The binder covers a mostly helical surface of an ArsR/SmtB family transcription factor from Haladaptatus. One helical stretch forms the middle of the site, presenting histidines and valines, with charged side chains and a nearby loop and strand around it. The binder is a nanobody that meets this surface with its CDR loops and part of its framework.

Target sequence: MVQSESRRLDAVFSALSDRKRRRIIDHLSKETDGTATVSELAALSDDPTHSQVHLRHVHLPRLNETKLVEYDARSETVRYRGNQSLEKVISCCLDSDPAL

Starting nanobody: QVQLVESGGGLAKPGGSLRLSCVATGTSVRGAFLGWYRQAPGKDRELVAEITDDGTLRYADSVKGRFTISRDDAKNAVYLQMSDLKSEDTAVYYCNILQLQSPDDPDDYELYWGQGTRVTVSS

The predicted pose of the binder on its target:
Amino acid sequence: MVQSESRRLDAVFSALSDRKRRRIIDHLSKETDGTATVSELAALSDDPTHSQVHLRHVHLPRLNETKLVEYDARSETVRYRGNQSLEKVISCCLDSDPAL
Amino acid sequence: QVQLVESGGGLAKPGGSLRLSCVATGTSVRGAFLGWYRQAPGKDRELVAEITDDGTLRYADSVKGRFTISRDDAKNAVYLQMSDLKSEDTAVYYCNILQLQSPDDPDDYELYWGQGTRVTVSS
């Protein structure tokens, strides 16, 4: 139990160590229904063509593994789930990031 | 220098077939994410098909059952077999490789695109 929770915590911090993944979480957490498509997320970038490839293969799969989001690769839809026990930590990281 | 060269595009009639090839130099396709995207005039570049680093295949809904992506690591190539072509498949087709640059930084990916090969499907 303790080792499993420690590994899950490590995965969450590793996912949040990347600025683009923090932007994704920040955006999704502010959406009314907590959802977006890969296309909508890519459009937030200066280079949507490059962004969509990184979203599909790097960022969304890693966020999905943490269970902070659910990513359905078939529909290319992302849904924010968050983590109740880490809510304040996540919120603090997002609020403290000067680039967000 | 990484270079990707697409070939195999051209003119086809509805219901026809084409096979696109993409050969990489300067990097290996082994273990990389490989993809085919397309861009029709006036539209954004969109996913057609991809192979993930673990070998999983994905297709856009519009091409499922008609297109097949494959790889040949010995020839350092990725292919797109297109069957049952439709006029809406008309576009410039681009291959790409997403390659991890450093094992020490799991976010250090570089994306390379080819120059594109034109596919025109017209009656």

Residues are numbered sequentially along each chain, not by an antibody scheme. Every structure and outcome here is a computed prediction, and none has been measured in an experiment. Each round mutates the incumbent, the best design so far.

## Round 1: R58H

R58H, in CDR2, is predicted to be harmless, and the starting design remains the incumbent. The arginine forms a salt bridge with the target's E76, rests on A73 and hydrogen-bonds to its backbone, but also lies near the target's positive R56. Histidine makes no lasting contact. Relief from repulsion may offset the lost interactions.

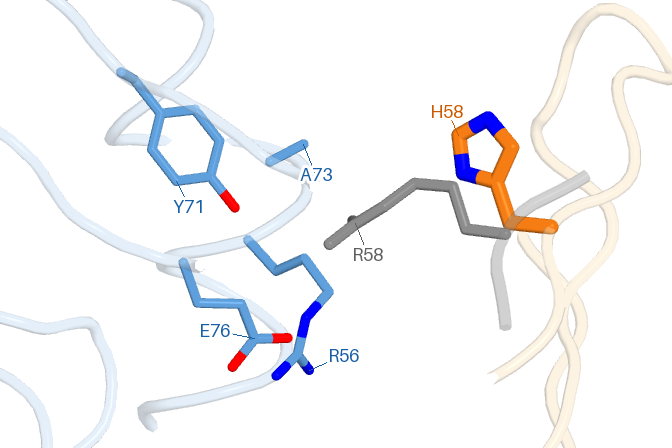
R58H near the target's R56, Y71, A73 and E76, with the old side chain gray, the new one orange and target residues blue. These views use one predicted model apiece and draw its polar contacts as dashes; the text counts only contacts that most of the models share.

## Round 2: E50G

With E50G, also in CDR2, the design ranks better and becomes the incumbent. The glutamate lies against the target's H57 and hydrogen-bonds to it, whereas glycine has no side chain to offer. Lost contacts do not explain a gain, but partly burying a carboxylate may cost more than its hydrogen bond repays.

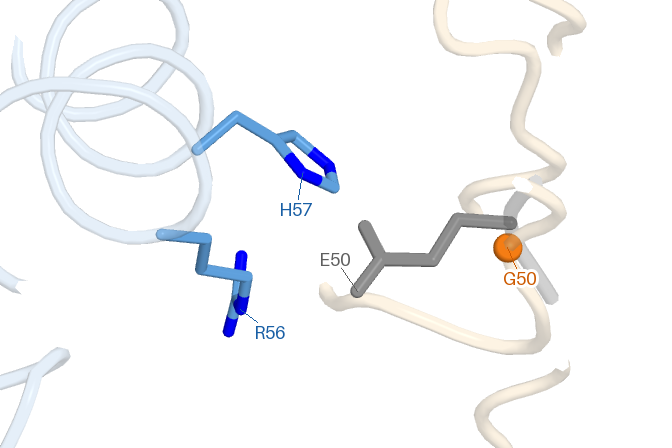
E50G beside the target's R56 and H57.

## Round 3: P106V, D107F, Y109W

Together, the CDR3 mutations P106V, D107F and Y109W rank far worse. In the incumbent, P106 grazes the target's R62, D107 forms salt bridges with R21 and R62, and Y109 rests on V58. The variant cannot be placed reliably on the target. Phenylalanine cannot pair with arginines as aspartate does, but this round does not separate the three mutations.

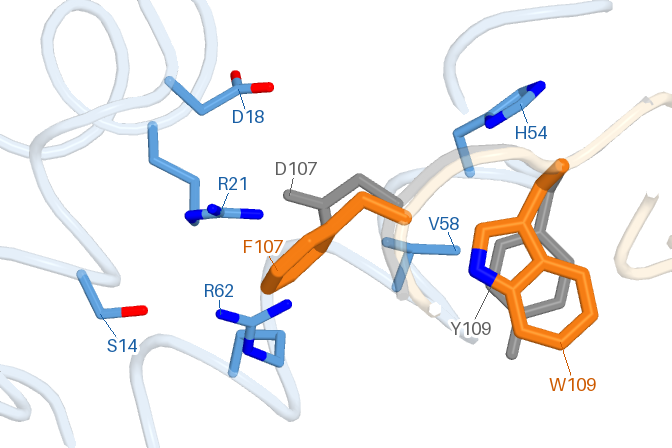
D107F and Y109W laid onto the earlier pose, near the target's D18, R21, V58 and R62.

## Round 4: Y109W

Alone, Y109W is computed to be unfavorable and is dropped. Tryptophan leans on the target's V58 just as tyrosine does, so the contacts leave the decline unexplained. The larger ring may fit less well.

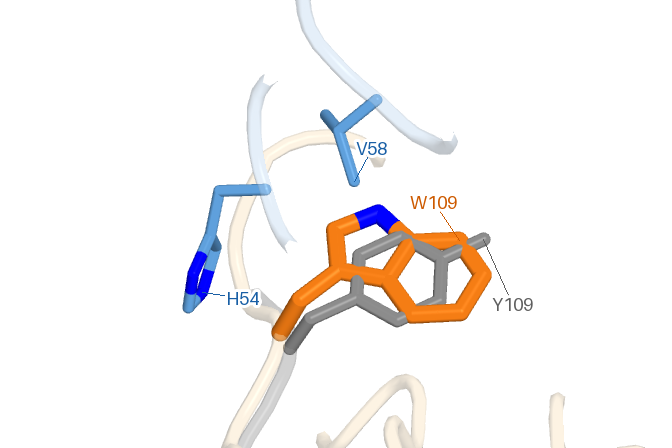
Y109W beside the target's H54 and V58.

## Round 5: R58M

R58M is predicted to be very harmful. In this incumbent, the CDR2 arginine touches the target's A73 and sits close to R56. Methionine removes the like charge, yet the modelled binding mode becomes uncertain. Since histidine was tolerated in the starting design, this position may need a polar side chain more than a positive charge.

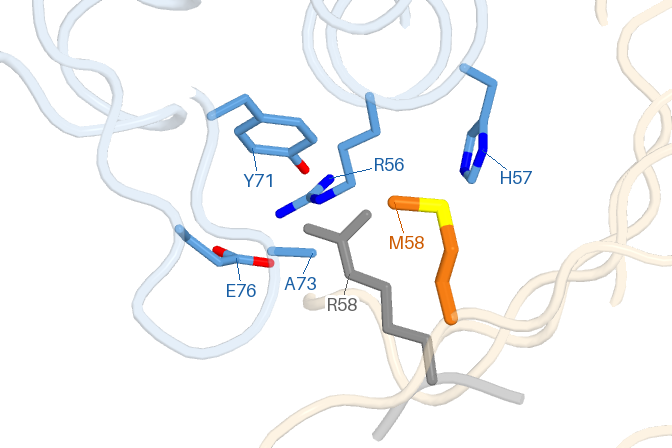
R58M near the target's R56, H57, Y71, A73 and E76.

## Round 6: T52L

T52L, in CDR2, ranks better and joins E50G in the incumbent. Threonine has no persistent contact with the target, while the longer leucine just reaches its H57. Extra nonpolar surface at the interface edge may help, though so light a touch is a thin explanation.

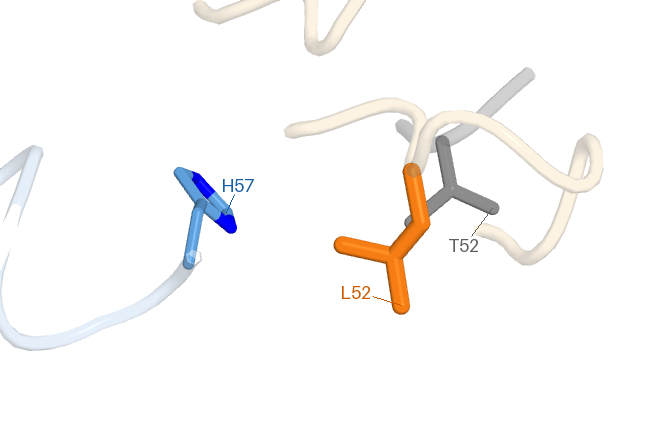
T52L beside the target's H57.

## Round 7: N96I, L98N, D107Y

The CDR3 combination N96I, L98N and D107Y is computed to be strongly unfavorable. Beforehand, N96 brushes the target's V53, L98 nestles against V53, H54 and H57, and D107 pairs with R21 and R62. Afterward, no dependable pose emerges. Making a central leucine polar and removing the aspartate's charge are both plausible causes.

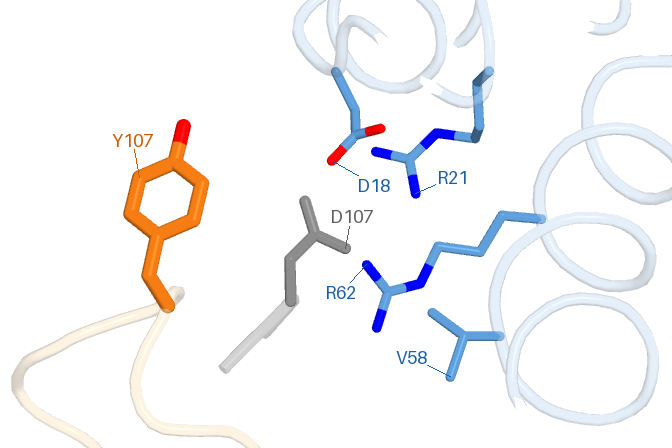
D107Y laid onto the earlier pose, near the target's D18, R21, V58 and R62.

## Round 8: P106L, Y109L, L111I

P106L, Y109L and L111I, all in CDR3, together rank far worse. The incumbent's P106 backbone hydrogen-bonds to the target's R62, Y109 covers V58, and L111 sits against H50, V53 and H54. The new side chains are all hydrophobic, yet the variant's placement is unresolved. Side-chain shape or proline's restraint on the loop may matter.

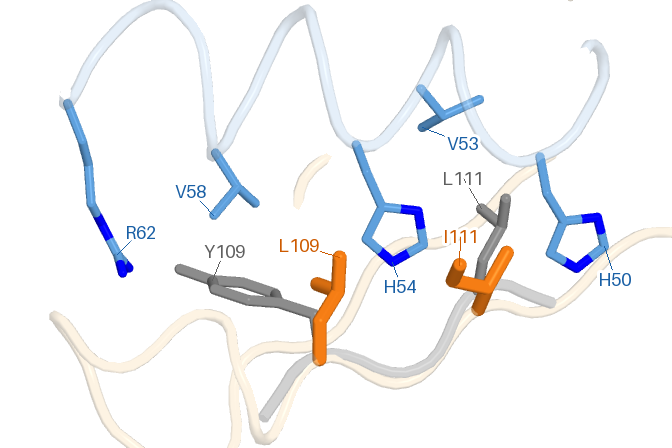
L111I and Y109L laid onto the earlier pose, near the target's H50, V53, H54, V58 and R62.

## Round 9: F33H, Y109S, L111N

Combining F33H in CDR1 with Y109S and L111N in CDR3 is predicted to be severely harmful. F33 lies on the target's H57, Y109 on V58, and L111 on H50, V53 and H54. With smaller or more polar replacements, the complex has no trustworthy arrangement. Lost nonpolar packing is a likely reason, though no single mutation can be blamed.

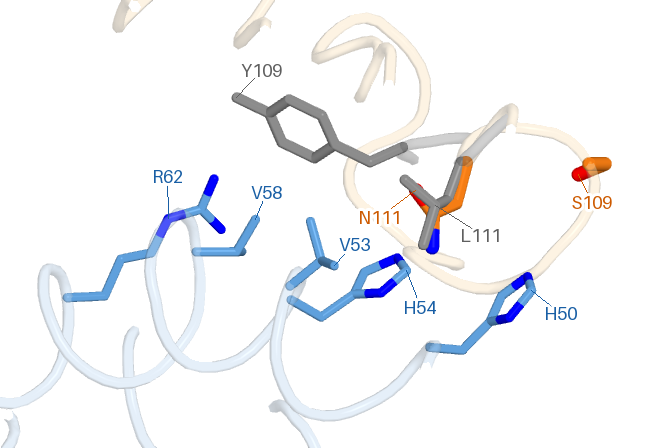
L111N and Y109S laid onto the earlier pose, near the target's H50, V53, H54, V58 and R62.

## Round 10: Y109W

Y109W, now on the incumbent carrying T52L, again ranks worse. Either ring contacts the target's V58, as in round 4. The repeat suggests that added bulk brings no benefit at this CDR3 position.

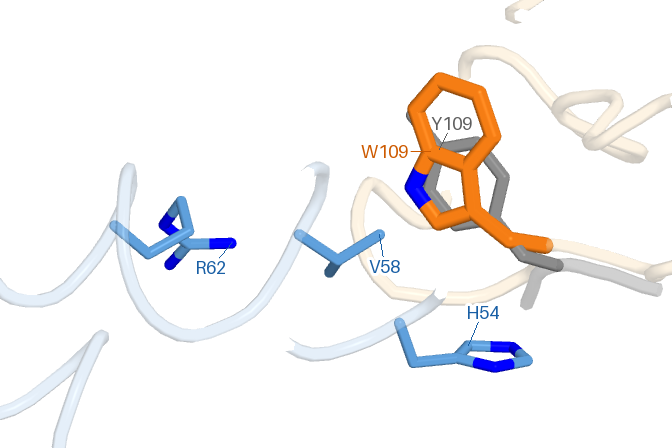
Y109W near the target's H54, V58 and R62.

## Round 11: D53N

D53N, in CDR2, leaves the ranking essentially unchanged and is not kept. Neither aspartate nor asparagine engages the target consistently, so in this setting the charge appears to matter little.

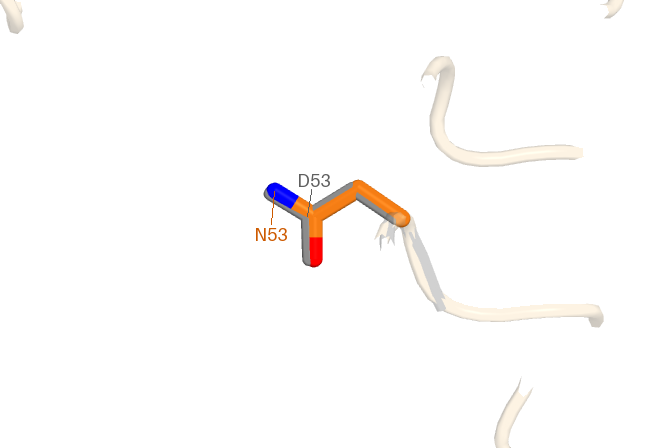
D53N, with no target residue close enough to be drawn.

## Round 12: D107S

D107S is computed to be highly unfavorable. The CDR3 aspartate bridges the target's R21 and R62, despite lying near the negative D18. Serine is polar but uncharged, and with it the nanobody finds no convincing position. This isolated mutation suggests that the salt bridges outweigh the repulsion, which also fits rounds 3 and 7.

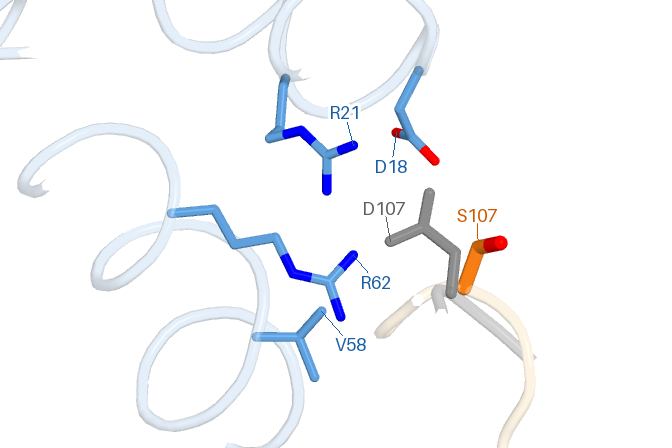
D107S laid onto the earlier pose, near the target's D18, R21, V58 and R62.

## Round 13: Y109F

The Y109F variant ranks far worse. Phenylalanine keeps the ring that meets the target's V58 and lacks only the hydroxyl, yet the predicted pose becomes unreliable. The tyrosine's contacts do not account for this. With tryptophan also disfavored, both size and a polar group may matter here.

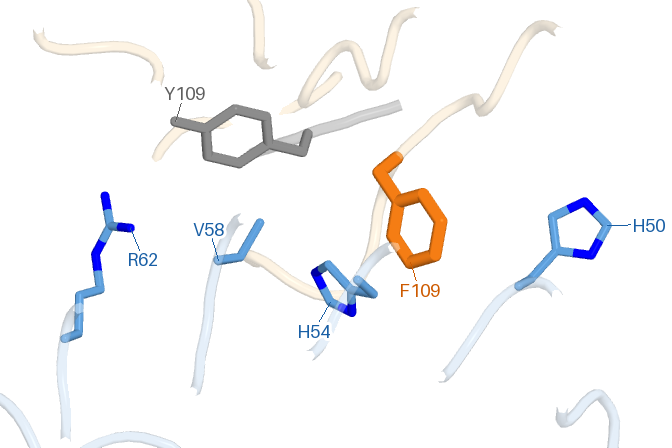
Y109F near the target's H50, H54, V58 and R62.

## Round 14: G50N, D53N, R58H

G50N, D53N and R58H, all in CDR2, are together predicted to be helpful and give a new incumbent. None of these positions holds a stable contact in the preceding incumbent. Now N50 hydrogen-bonds to the target's H57, and N53 bonds to both the side chain and backbone of that histidine. The binder's H58 bonds to the backbone of the target's R74 and lies against R74 and E76.

Neighbors join in: the binder's L52 settles on the target's A73 and R74, and its T56 hydrogen-bonds to R74. Neutral polar groups may let the whole loop seat more closely. D53N and R58H each made little difference alone, and G50N is never tested alone, so the credit belongs to the combination.

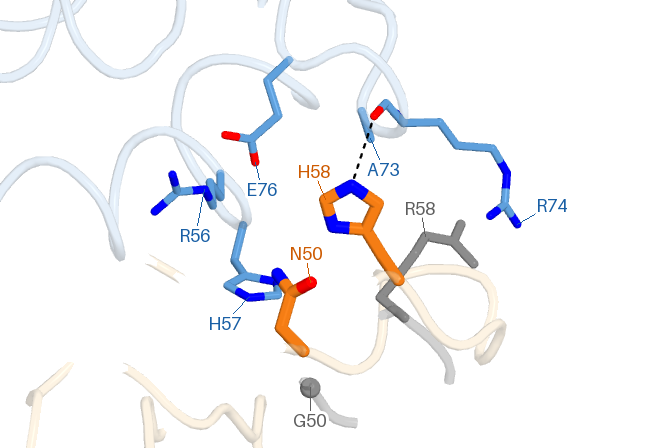
R58H and G50N near the target's R56, H57, A73, R74 and E76.

## Round 15: S102N

S102N, in CDR3, is computed to be neutral, so the incumbent stands. Neither side chain makes a regular target contact. The binder's L52 loses its packing against the target's R74, with no evident cost.

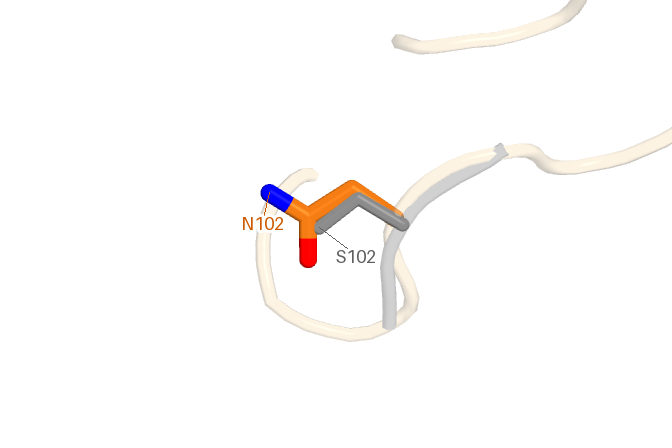
S102N, with no target residue near enough to be drawn.

## Round 16: N50E

Restoring the original CDR2 glutamate with N50E ranks worse. It keeps a hydrogen bond to the target's H57 and adds a salt bridge to R56. However, the binder's Y37 loses its hydrogen bond to R56, L52 comes away from the target's A73 and R74, and the binder's K64 approaches the like-charged R74. Glutamate may compete for R56 and unsettle its neighbors. As in round 2, the uncharged option is favored.

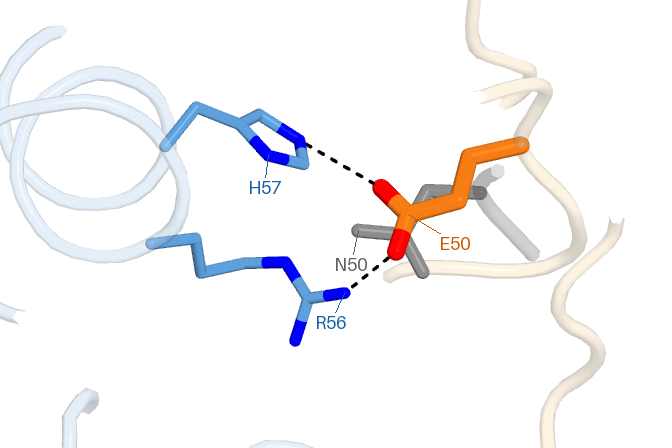
N50E beside the target's R56 and H57.

## Round 17: L98I

L98I is predicted to be very harmful and is discarded. The CDR3 leucine fits against the target's V53 and H54, while the isoleucine variant yields no well-defined complex. The two are equally large and similarly hydrophobic, so branching closer to the backbone may spoil the fit or the loop's shape.

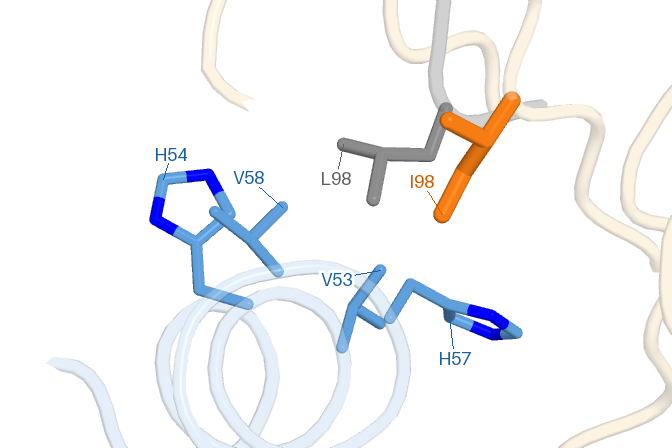
L98I near the target's V53, H54, H57 and V58.

## What this target wants

The best design overall comes from round 14. It carries E50N, T52L, D53N and R58H relative to the start, ranks far better, and has a confidently predicted interface.

Final nanobody: QVQLVESGGGLAKPGGSLRLSCVATGTSVRGAFLGWYRQAPGKDRELVANILNDGTLHYADSVKGRFTISRDDAKNAVYLQMSDLKSEDTAVYYCNILQLQSPDDPDDYELYWGQGTRVTVSS

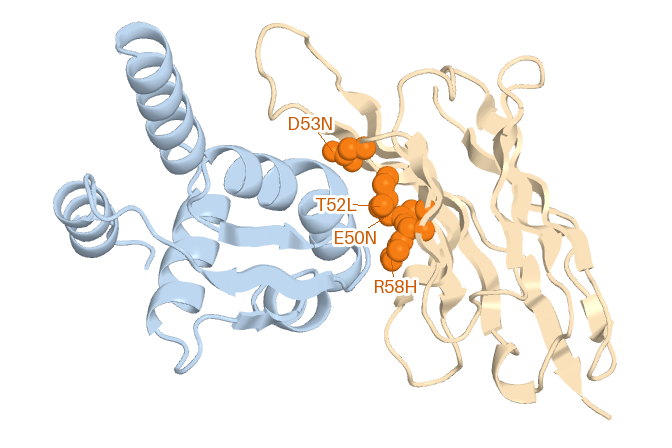
The whole final complex, with the target pale blue, the binder pale orange and side chains that differ from the start as orange spheres.

The predictions favor a closely fitted, largely nonpolar cover for the target's central helix. The binder's L98 meets V53 and H54, L111 meets H50 and V53, Y109 meets V58, and F33 meets H57. Leucine at 98 and tyrosine at 109 are preferred even over close relatives, while F33 and L111 are tested only in combinations. Framework residues Y37, R45, L47 and W113 cover the target's T49, Q52, V53 and R56, but are never mutated.

At one edge, the predictions favor a negative charge at binder position 107, facing the target's R21 and R62. In CDR2, they favor neutral hydrogen-bonding groups as a set: asparagines at 50 and 53 for the target's H57, and histidine at 58 for its R74 region, with leucine at 52 packing alongside.

They disfavor glutamate at 50 even when it forms a salt bridge, methionine at 58, loss of the charge at 107, and the seemingly conservative swaps tried at 98 and 109.